# Residue replacements in a minibinder against a Comamonadaceae DUF3658 domain-containing protein

Target, the DUF3658 domain-containing protein: MCLSGDFGVNYPIKLLPSTMPDDPLLLDDSDEPDDDQPTLEELAKIRRATPADAAAVDALILQSCSNHWCKVAEVVGTSLKEFDARYPHLPYVYMPVRIVALERSGVLEVRGDPMAMRFSEVRLSGNL

Starting minibinder, 82 residues: NEEGEISKEELIELLKLLIEAMGEEGAKKFVKENASPAQRRAFAALTGSSSSSSSSSASAADTILFIRFLRWLRRWTRRRRR

Predicted starting complex, target first:
């Protein structure tokens, strides 16, 4: 069974079981990382996010969403300057992490995996 | 050269990724707000649109952020195959 996989749905603290390819991966080569997961360095920064950070980033994301399907990359790109200016302590990947959280709470609908920003879409949910 | 240089070929690849990632309208808006004049000219050539001269950009920091974002988008490929 996956270790605590269901426990860590939203903040991948998957210590260890990285079944990476044989390539020990020279580093964090941009061509090599798994698309679905933040790096360890990014995870460390996400762990420091406060509830206030989460609420603020959620609000920023929601300002860029509408009831029309929109690419996640567009939402993130539209928010980028403000995010970079206001939350320099957080990695950019925090934005897709919050999109997943907002889908789970029913605020957003998502098609695809928001961590794969070029292949996913998001819109405001009609259920709220 | 080695410090944040970007070739014309890489820039074109990144702009194609941007269009794929955001759609043409989203990419146009993002480029208009964030790209240097040279980057905007490359985008206009790629899309067949005219380059607007309403350039409020030119900040070195904004130009760097533009490339950093595009390279970050490229990093999120589905998976390397071995």
């Amino acid at each position: 069974m996956c270790l605590s996989g269901d426990f860590g749905v939203n903040y991948p603290i998957k210590l260890l079981p990285s079944t990476m390819p044989d390539d020990p991966l020279l580093l964090d080569d941009s061509d090599e990382p798994d698309d679905d997961q933040p790096t360890l360095e990014e995870l460390a920064k996400i762990r420091r996010a406060t509830p206030a950070d989460a609420a603020a980033v959620d609000a920023l994301i929601l300002q860029s969403c509408s009831n029309h399907w929109c690419k996640v990359a567009e939402v993130v790109g539209t928010s980028l300057k403000e995010f970079d200016a206001r939350y320099p302590h957080l990695p950019y990947v925090y934005m897709p992490v919050r999109i997943v959280a907002l889908e789970r709470s029913g605020v957003l609908e998502v098609r695809g995996d928001p961590m794969a920003m070029r292949f996913s879409e998001v819109r405001l949910s009609g259920n709220l | 050269n080695e410090e944040g240089e970007i070739s014309k070929e890489e820039l074109i690849e990144l702009l194609k990724l941007l269009i794929e990632a955001m759609g043409e309208e989203g990419a146009k808006k993002f480029v208009k707000e964030n790209a240097s004049p040279a980057q905007r000219r490359a985008f206009a050539a790629l899309t067949g649109s005219s380059s607007s001269s309403s350039s409020s950009s030119a900040s070195a920091a904004d130009t760097i952020l533009f490339i950093r974002f595009l390279r970050w988008l490229r990093r999120w490929t589905r998976r390397r195959r071995r």

The site combines a largely hydrophobic target surface (Val76, Leu80, Tyr92, Val93, Met117) with charged neighbours (Lys81, Asp84, Arg118) and an acidic loop around Asp35. Binder helix 4 lies across it, supported by helices 1 and 2 and the C-terminal loop.

All structures are models, and every effect on binding is computed rather than measured. Each step modifies the current lead, initially the starting design, and is compared with it.

## 1. Arg75Pro and Arg78Asp

Together these replacements give a large predicted loss. Both arginines, around the end of helix 4, only graze the target near Asp35, and the variant cannot be placed reliably. Proline may distort the helix, or aspartate may repel the acidic loop.

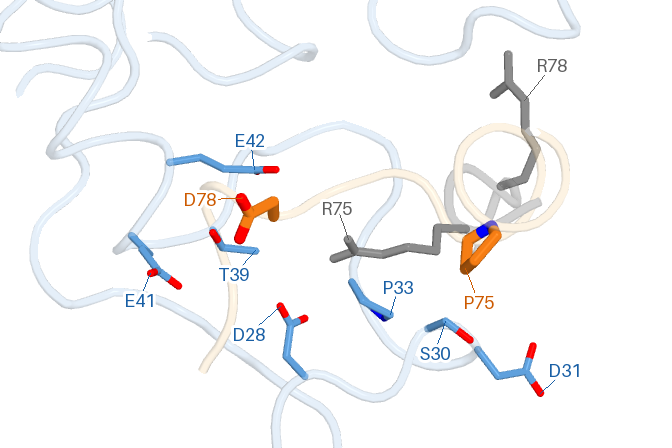
Arg75Pro and Arg78Asp on the earlier pose near target Pro33, Thr39 and Glu42, with old side chains gray, new ones orange and target residues blue. Here and below, any dashes link polar atoms that lie close in one sampled model; a bond that most other predictions lack is treated as absent in the text.

## 2. Ala21Glu

The predicted effect is strongly negative. Ala21 in helix 1 rests against target Arg118, whereas the variant has no dependable pose. Although glutamate could pair with arginine, it may be too large for this position.

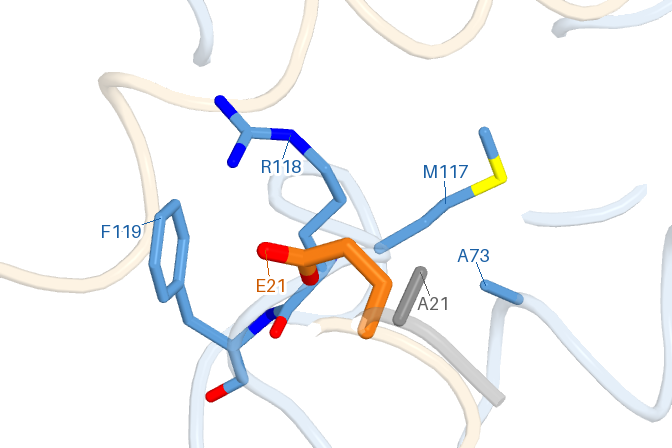
Ala21Glu on the earlier pose, with target Ala73, Met117 and Arg118.

## 3. Arg78Trp

This loop replacement is predicted to be advantageous and joins the current lead. Arg78 brushes target Asp35, Ala116 and Phe119, and tryptophan only skims Pro33. The benefit may be indirect: binder Arg75, Trp76 and Arg79 gain packing against target Asp35, Pro38 and Asp34, respectively, although binder Leu73 loses its backbone hydrogen bond to target Arg118.

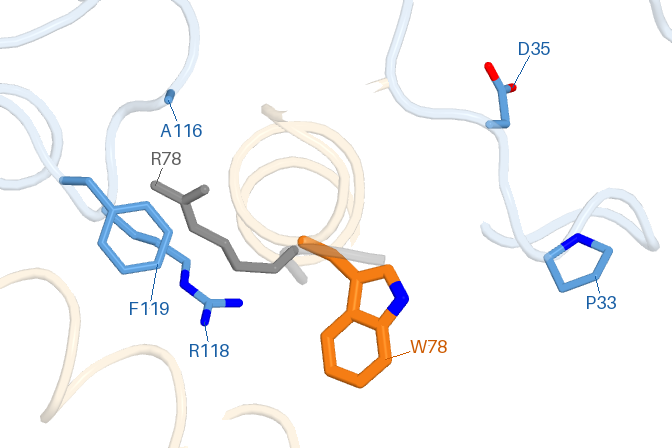
Arg78Trp with target Pro33, Asp35, Ala116 and Phe119.

## 4. Arg80Val

The variant is far inferior by the score. Arg80, in the terminal loop, lies against target Phe119; with valine, the binder's placement becomes uncertain. Losing a positive charge may matter against a target with so acidic a loop.

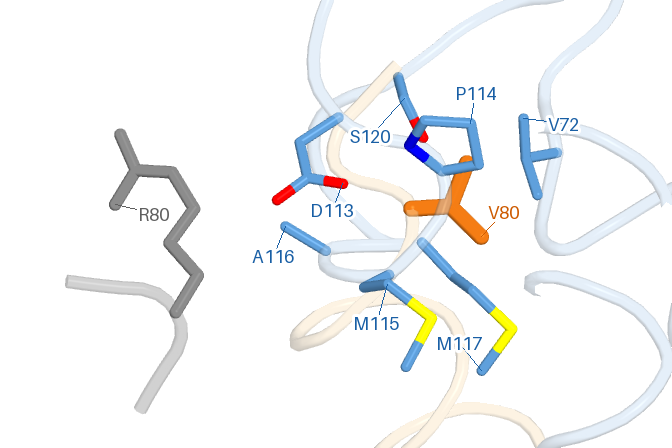
Arg80Val on the earlier pose, near target Asp113, Met115 and Ala116.

## 5. Phe30Tyr and Phe69Val

This pair is predicted to be severely damaging. Phe30 in helix 2 covers target Gly77, while Phe69 in helix 4 spans Val76, Gly77 and Leu80. No reliable complex emerges. Valine may leave a cavity over the glycine, or the tyrosine hydroxyl may be poorly accommodated.

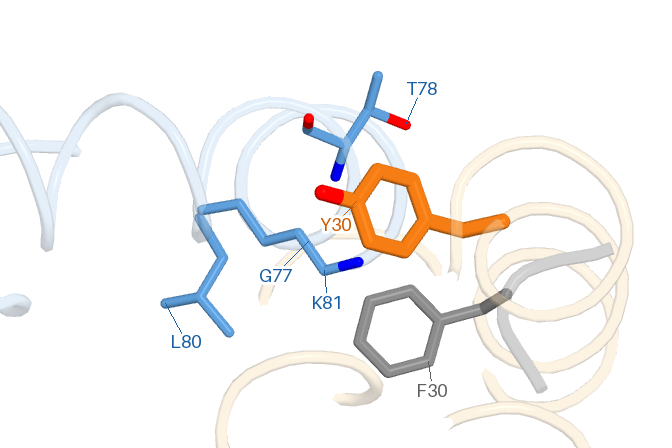
Phe30Tyr on the earlier pose, beside target Gly77, Leu80 and Lys81.

## 6. Leu73Phe and Arg79Lys

A large predicted loss follows. In helix 4, Leu73 contacts target Met117 and Arg118, whereas phenylalanine meets Ala73 and Met117. In the loop, Arg79 packs against target Asp34 and Asp36 and forms a salt bridge with Asp34; lysine only packs against Asp35. Binder Thr77 also loses its hydrogen bond to target Arg118. Either replacement could be responsible.

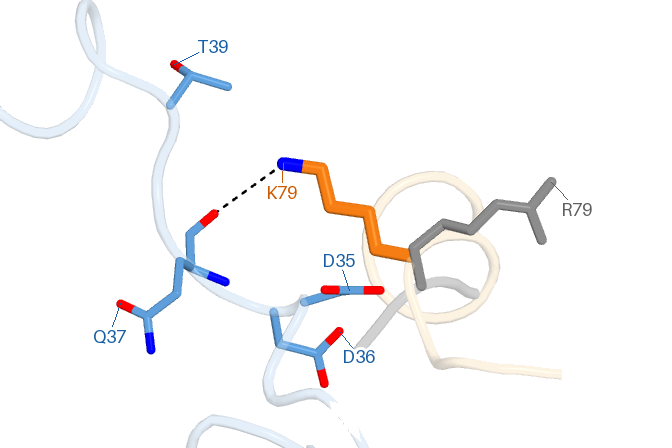
Arg79Lys near target Asp35, Asp36 and Gln37, with the old binder laid onto the new pose.

## 7. Arg68Gly

The predicted effect is negative. Arg68 in helix 4 forms a salt bridge with target Asp84, and both packs against and hydrogen-bonds to Tyr92. Glycine hardly reaches Tyr92, and binder Arg79 loses its salt bridge too. These losses, perhaps with a more flexible helix, plausibly outweigh new packing by binder Phe30 and Leu65.

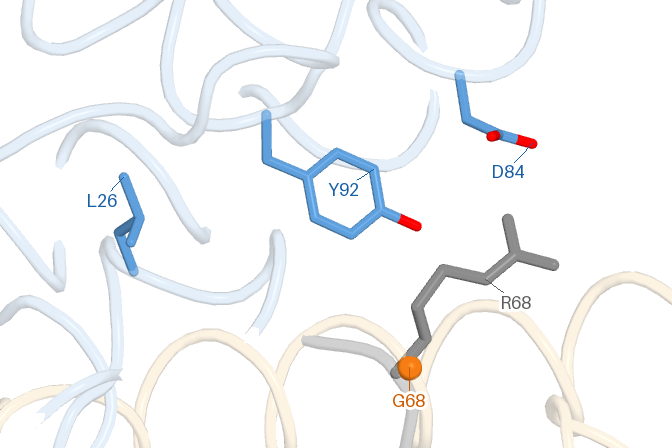
Arg68Gly with target Leu26, Asp84 and Tyr92.

## 8. Glu3Arg and Arg79Lys

The combination is markedly inferior by the score. Glu3, in the N-terminal loop, has no persistent target contact, while Arg79 pairs with target Asp34. Lysine may substitute poorly for arginine's broad guanidinium group, but the variant lacks a trustworthy pose and neither replacement is isolated.

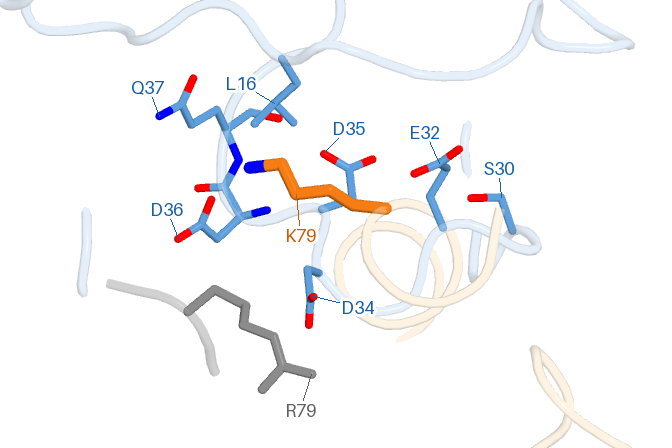
Arg79Lys on the earlier pose, near target Asp34, Asp35 and Asp36.

## 9. Phe30Leu and Arg80Phe

These replacements are predicted to be highly damaging. In the current lead, Phe30 meets target Gly77 and Arg80 meets Phe119; the variant's position is unresolved. Removing a flat ring from the glycine surface, or a charge from the tail, could explain the result.

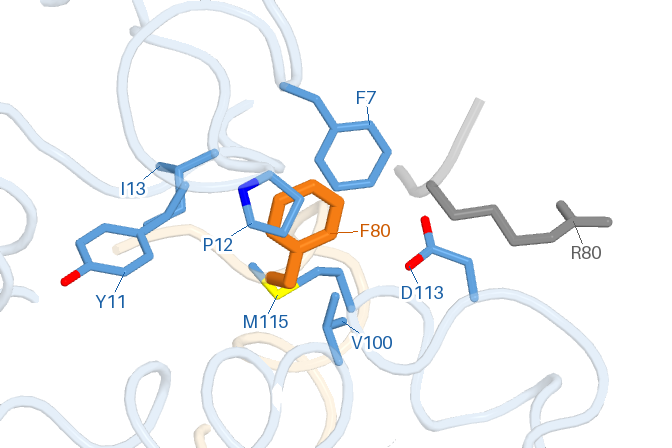
Arg80Phe on the earlier pose, near target Phe7, Tyr11 and Met115.

## 10. Leu73Phe

Alone, this replacement gives a large predicted loss. The side chain again trades target Arg118 for Ala73 while keeping Met117, and binder Trp72, Arg75 and Arg79 each lose packing. The bulkier ring probably disturbs the seating of helix 4, and could by itself account for step 6.

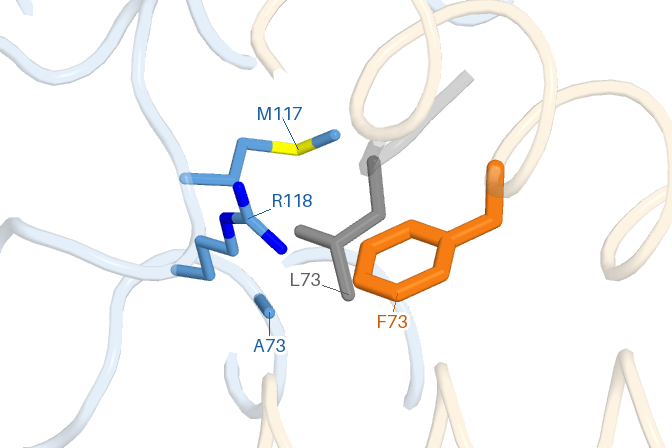
Leu73Phe with target Ala73, Met117 and Arg118.

## 11. Asn34Phe and Leu65Pro

The predicted effect is sharply negative. In helix 2, Asn34 grazes target Lys81, whereas phenylalanine packs against Leu80 and Lys81. In helix 4, however, Leu65's packing with target Leu80, Lys81 and Asp84 dwindles to glancing contact with Leu80 and Asp84. Proline, lacking a backbone amide hydrogen, may also weaken the helix.

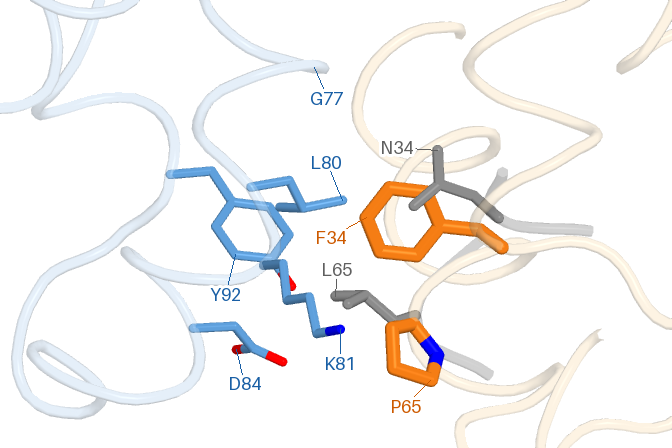
Asn34Phe and Leu65Pro with target Leu80, Lys81 and Asp84.

## 12. Arg74Asn

By the score, this variant is far inferior. Arg74 in helix 4 only brushes target Arg118, yet asparagine leaves no reliable pose. The contacts do not explain this; lost charge or lower helix propensity may contribute.

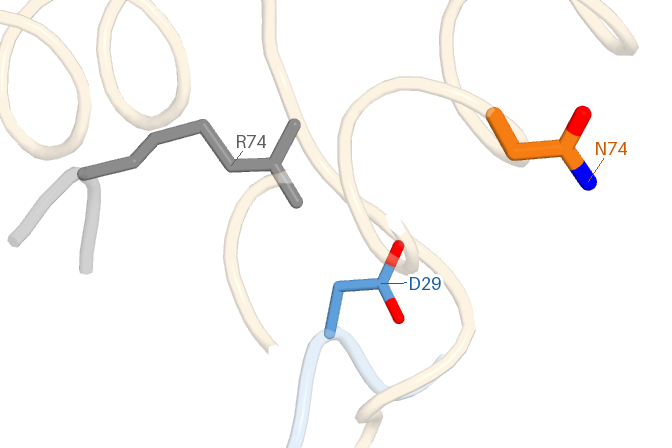
Arg74Asn on the earlier pose, with target Asp29.

## 13. Gly26Ala and Glu33Lys

These helix 2 replacements give a predicted gain, and both are carried forward. Alanine packs against target Glu74, which glycine scarcely reaches, while lysine preserves the backbone hydrogen bond to target Lys81. Binder Phe30 gains packing with target Leu80, and binder Leu73 and Arg74 gain backbone hydrogen bonds to target Arg118, which loses its salt bridge with binder Glu20. A steadier helix or added positive charge may help, but the contributions cannot be separated.

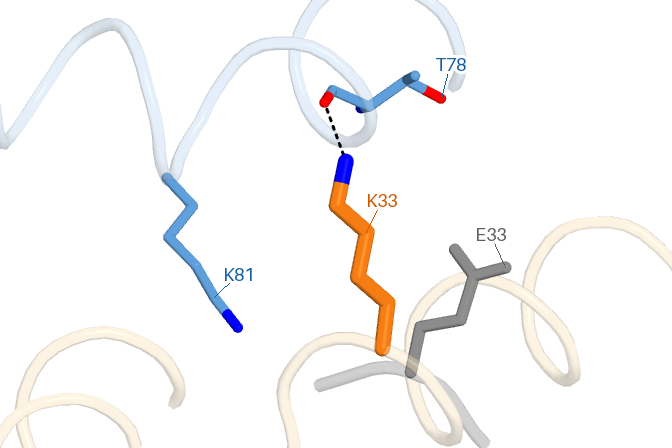
Glu33Lys with target Thr78 and Lys81.

## 14. Asp62Pro

The replacement is predicted to be very damaging. Asp62 in helix 4 forms a salt bridge with target Lys81, whereas proline makes no lasting contact. Binder Arg74 also loses its backbone hydrogen bond. Both the missing charge pair and helix strain are plausible causes.

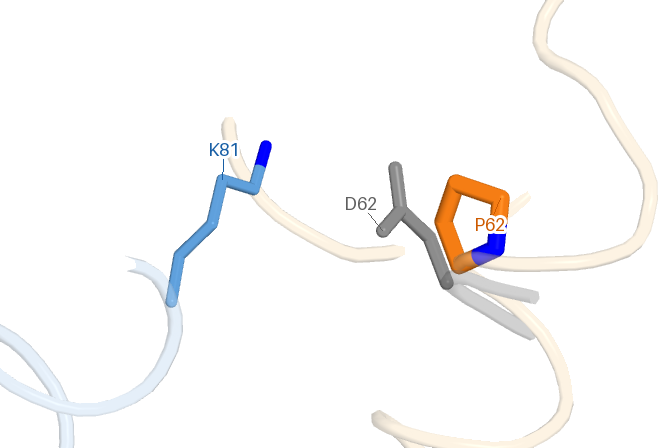
Asp62Pro with target Lys81.

## 15. Arg74Glu and Arg82Lys

The pair produces a large predicted loss. Glu74 lacks the backbone hydrogen bond that Arg74 makes to target Arg118, and terminal residue 82 has no stable contact in either form. The binder shifts, and its Leu17 and Leu73 also lose interactions with Arg118. Harm from charge reversal at 74 would agree with step 12, but is not isolated.

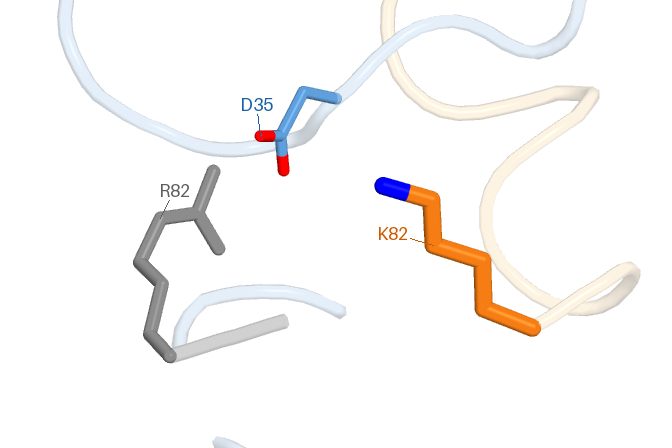
Arg82Lys near target Asp35, with the old binder laid onto the new pose.

## 16. Arg80Val

Repeated on the current lead, this replacement again has a strongly negative predicted effect. Neither residue holds a steady contact here, yet the binder moves, and its Phe69, Leu73 and Arg74 lose interactions. The Phe119 contact of step 4 therefore cannot explain both results; longer-range electrostatics might.

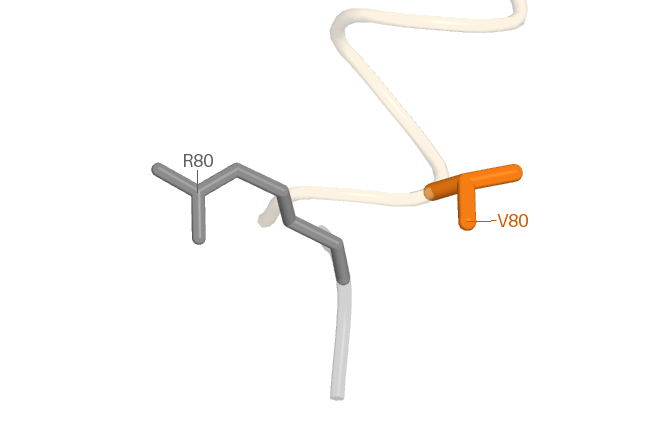
Arg80Val, with the old binder laid onto the new pose.

## Final design and target preferences

The best design carries Gly26Ala, Glu33Lys and Arg78Trp. It is far superior to the start by the score, and its interface is confidently modelled.

Final sequence: NEEGEISKEELIELLKLLIEAMGEEAAKKFVKKNASPAQRRAFAALTGSSSSSSSSSASAADTILFIRFLRWLRRWTWRRRR

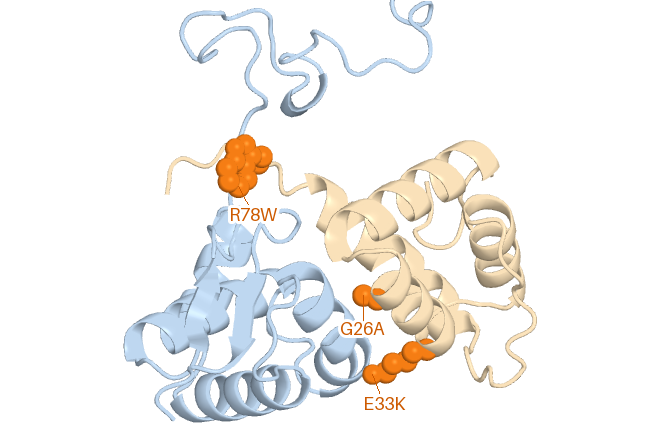
The final complex, with the target pale blue, the binder pale orange and side chains that differ from the start as orange spheres.

The predictions favor a hydrophobic binder face of Leu65, Phe69, Trp72 and Leu73 over target Val76, Gly77, Leu80, Tyr92 and Met117, flanked by binder Phe30 and Trp76. Leucine is preferred to phenylalanine at 73, while the roles of Trp72 and Trp76 rest on modelled contacts alone. Alanine suits binder position 21 and, together with Lys33, position 26. Tryptophan is favored at 78, where it finally lies against target Ala116 and Phe119.

Around this core, the models favor complementary charges: binder Asp62, Arg68 and Arg75 opposite target Lys81, Asp84 and Glu42, respectively. They also favor keeping binder Arg74 and Arg80 despite their sparse side-chain contacts. They disfavor variants that put proline or glycine in helix 4, shrink the core aromatics, place glutamate at 21, or remove those arginines.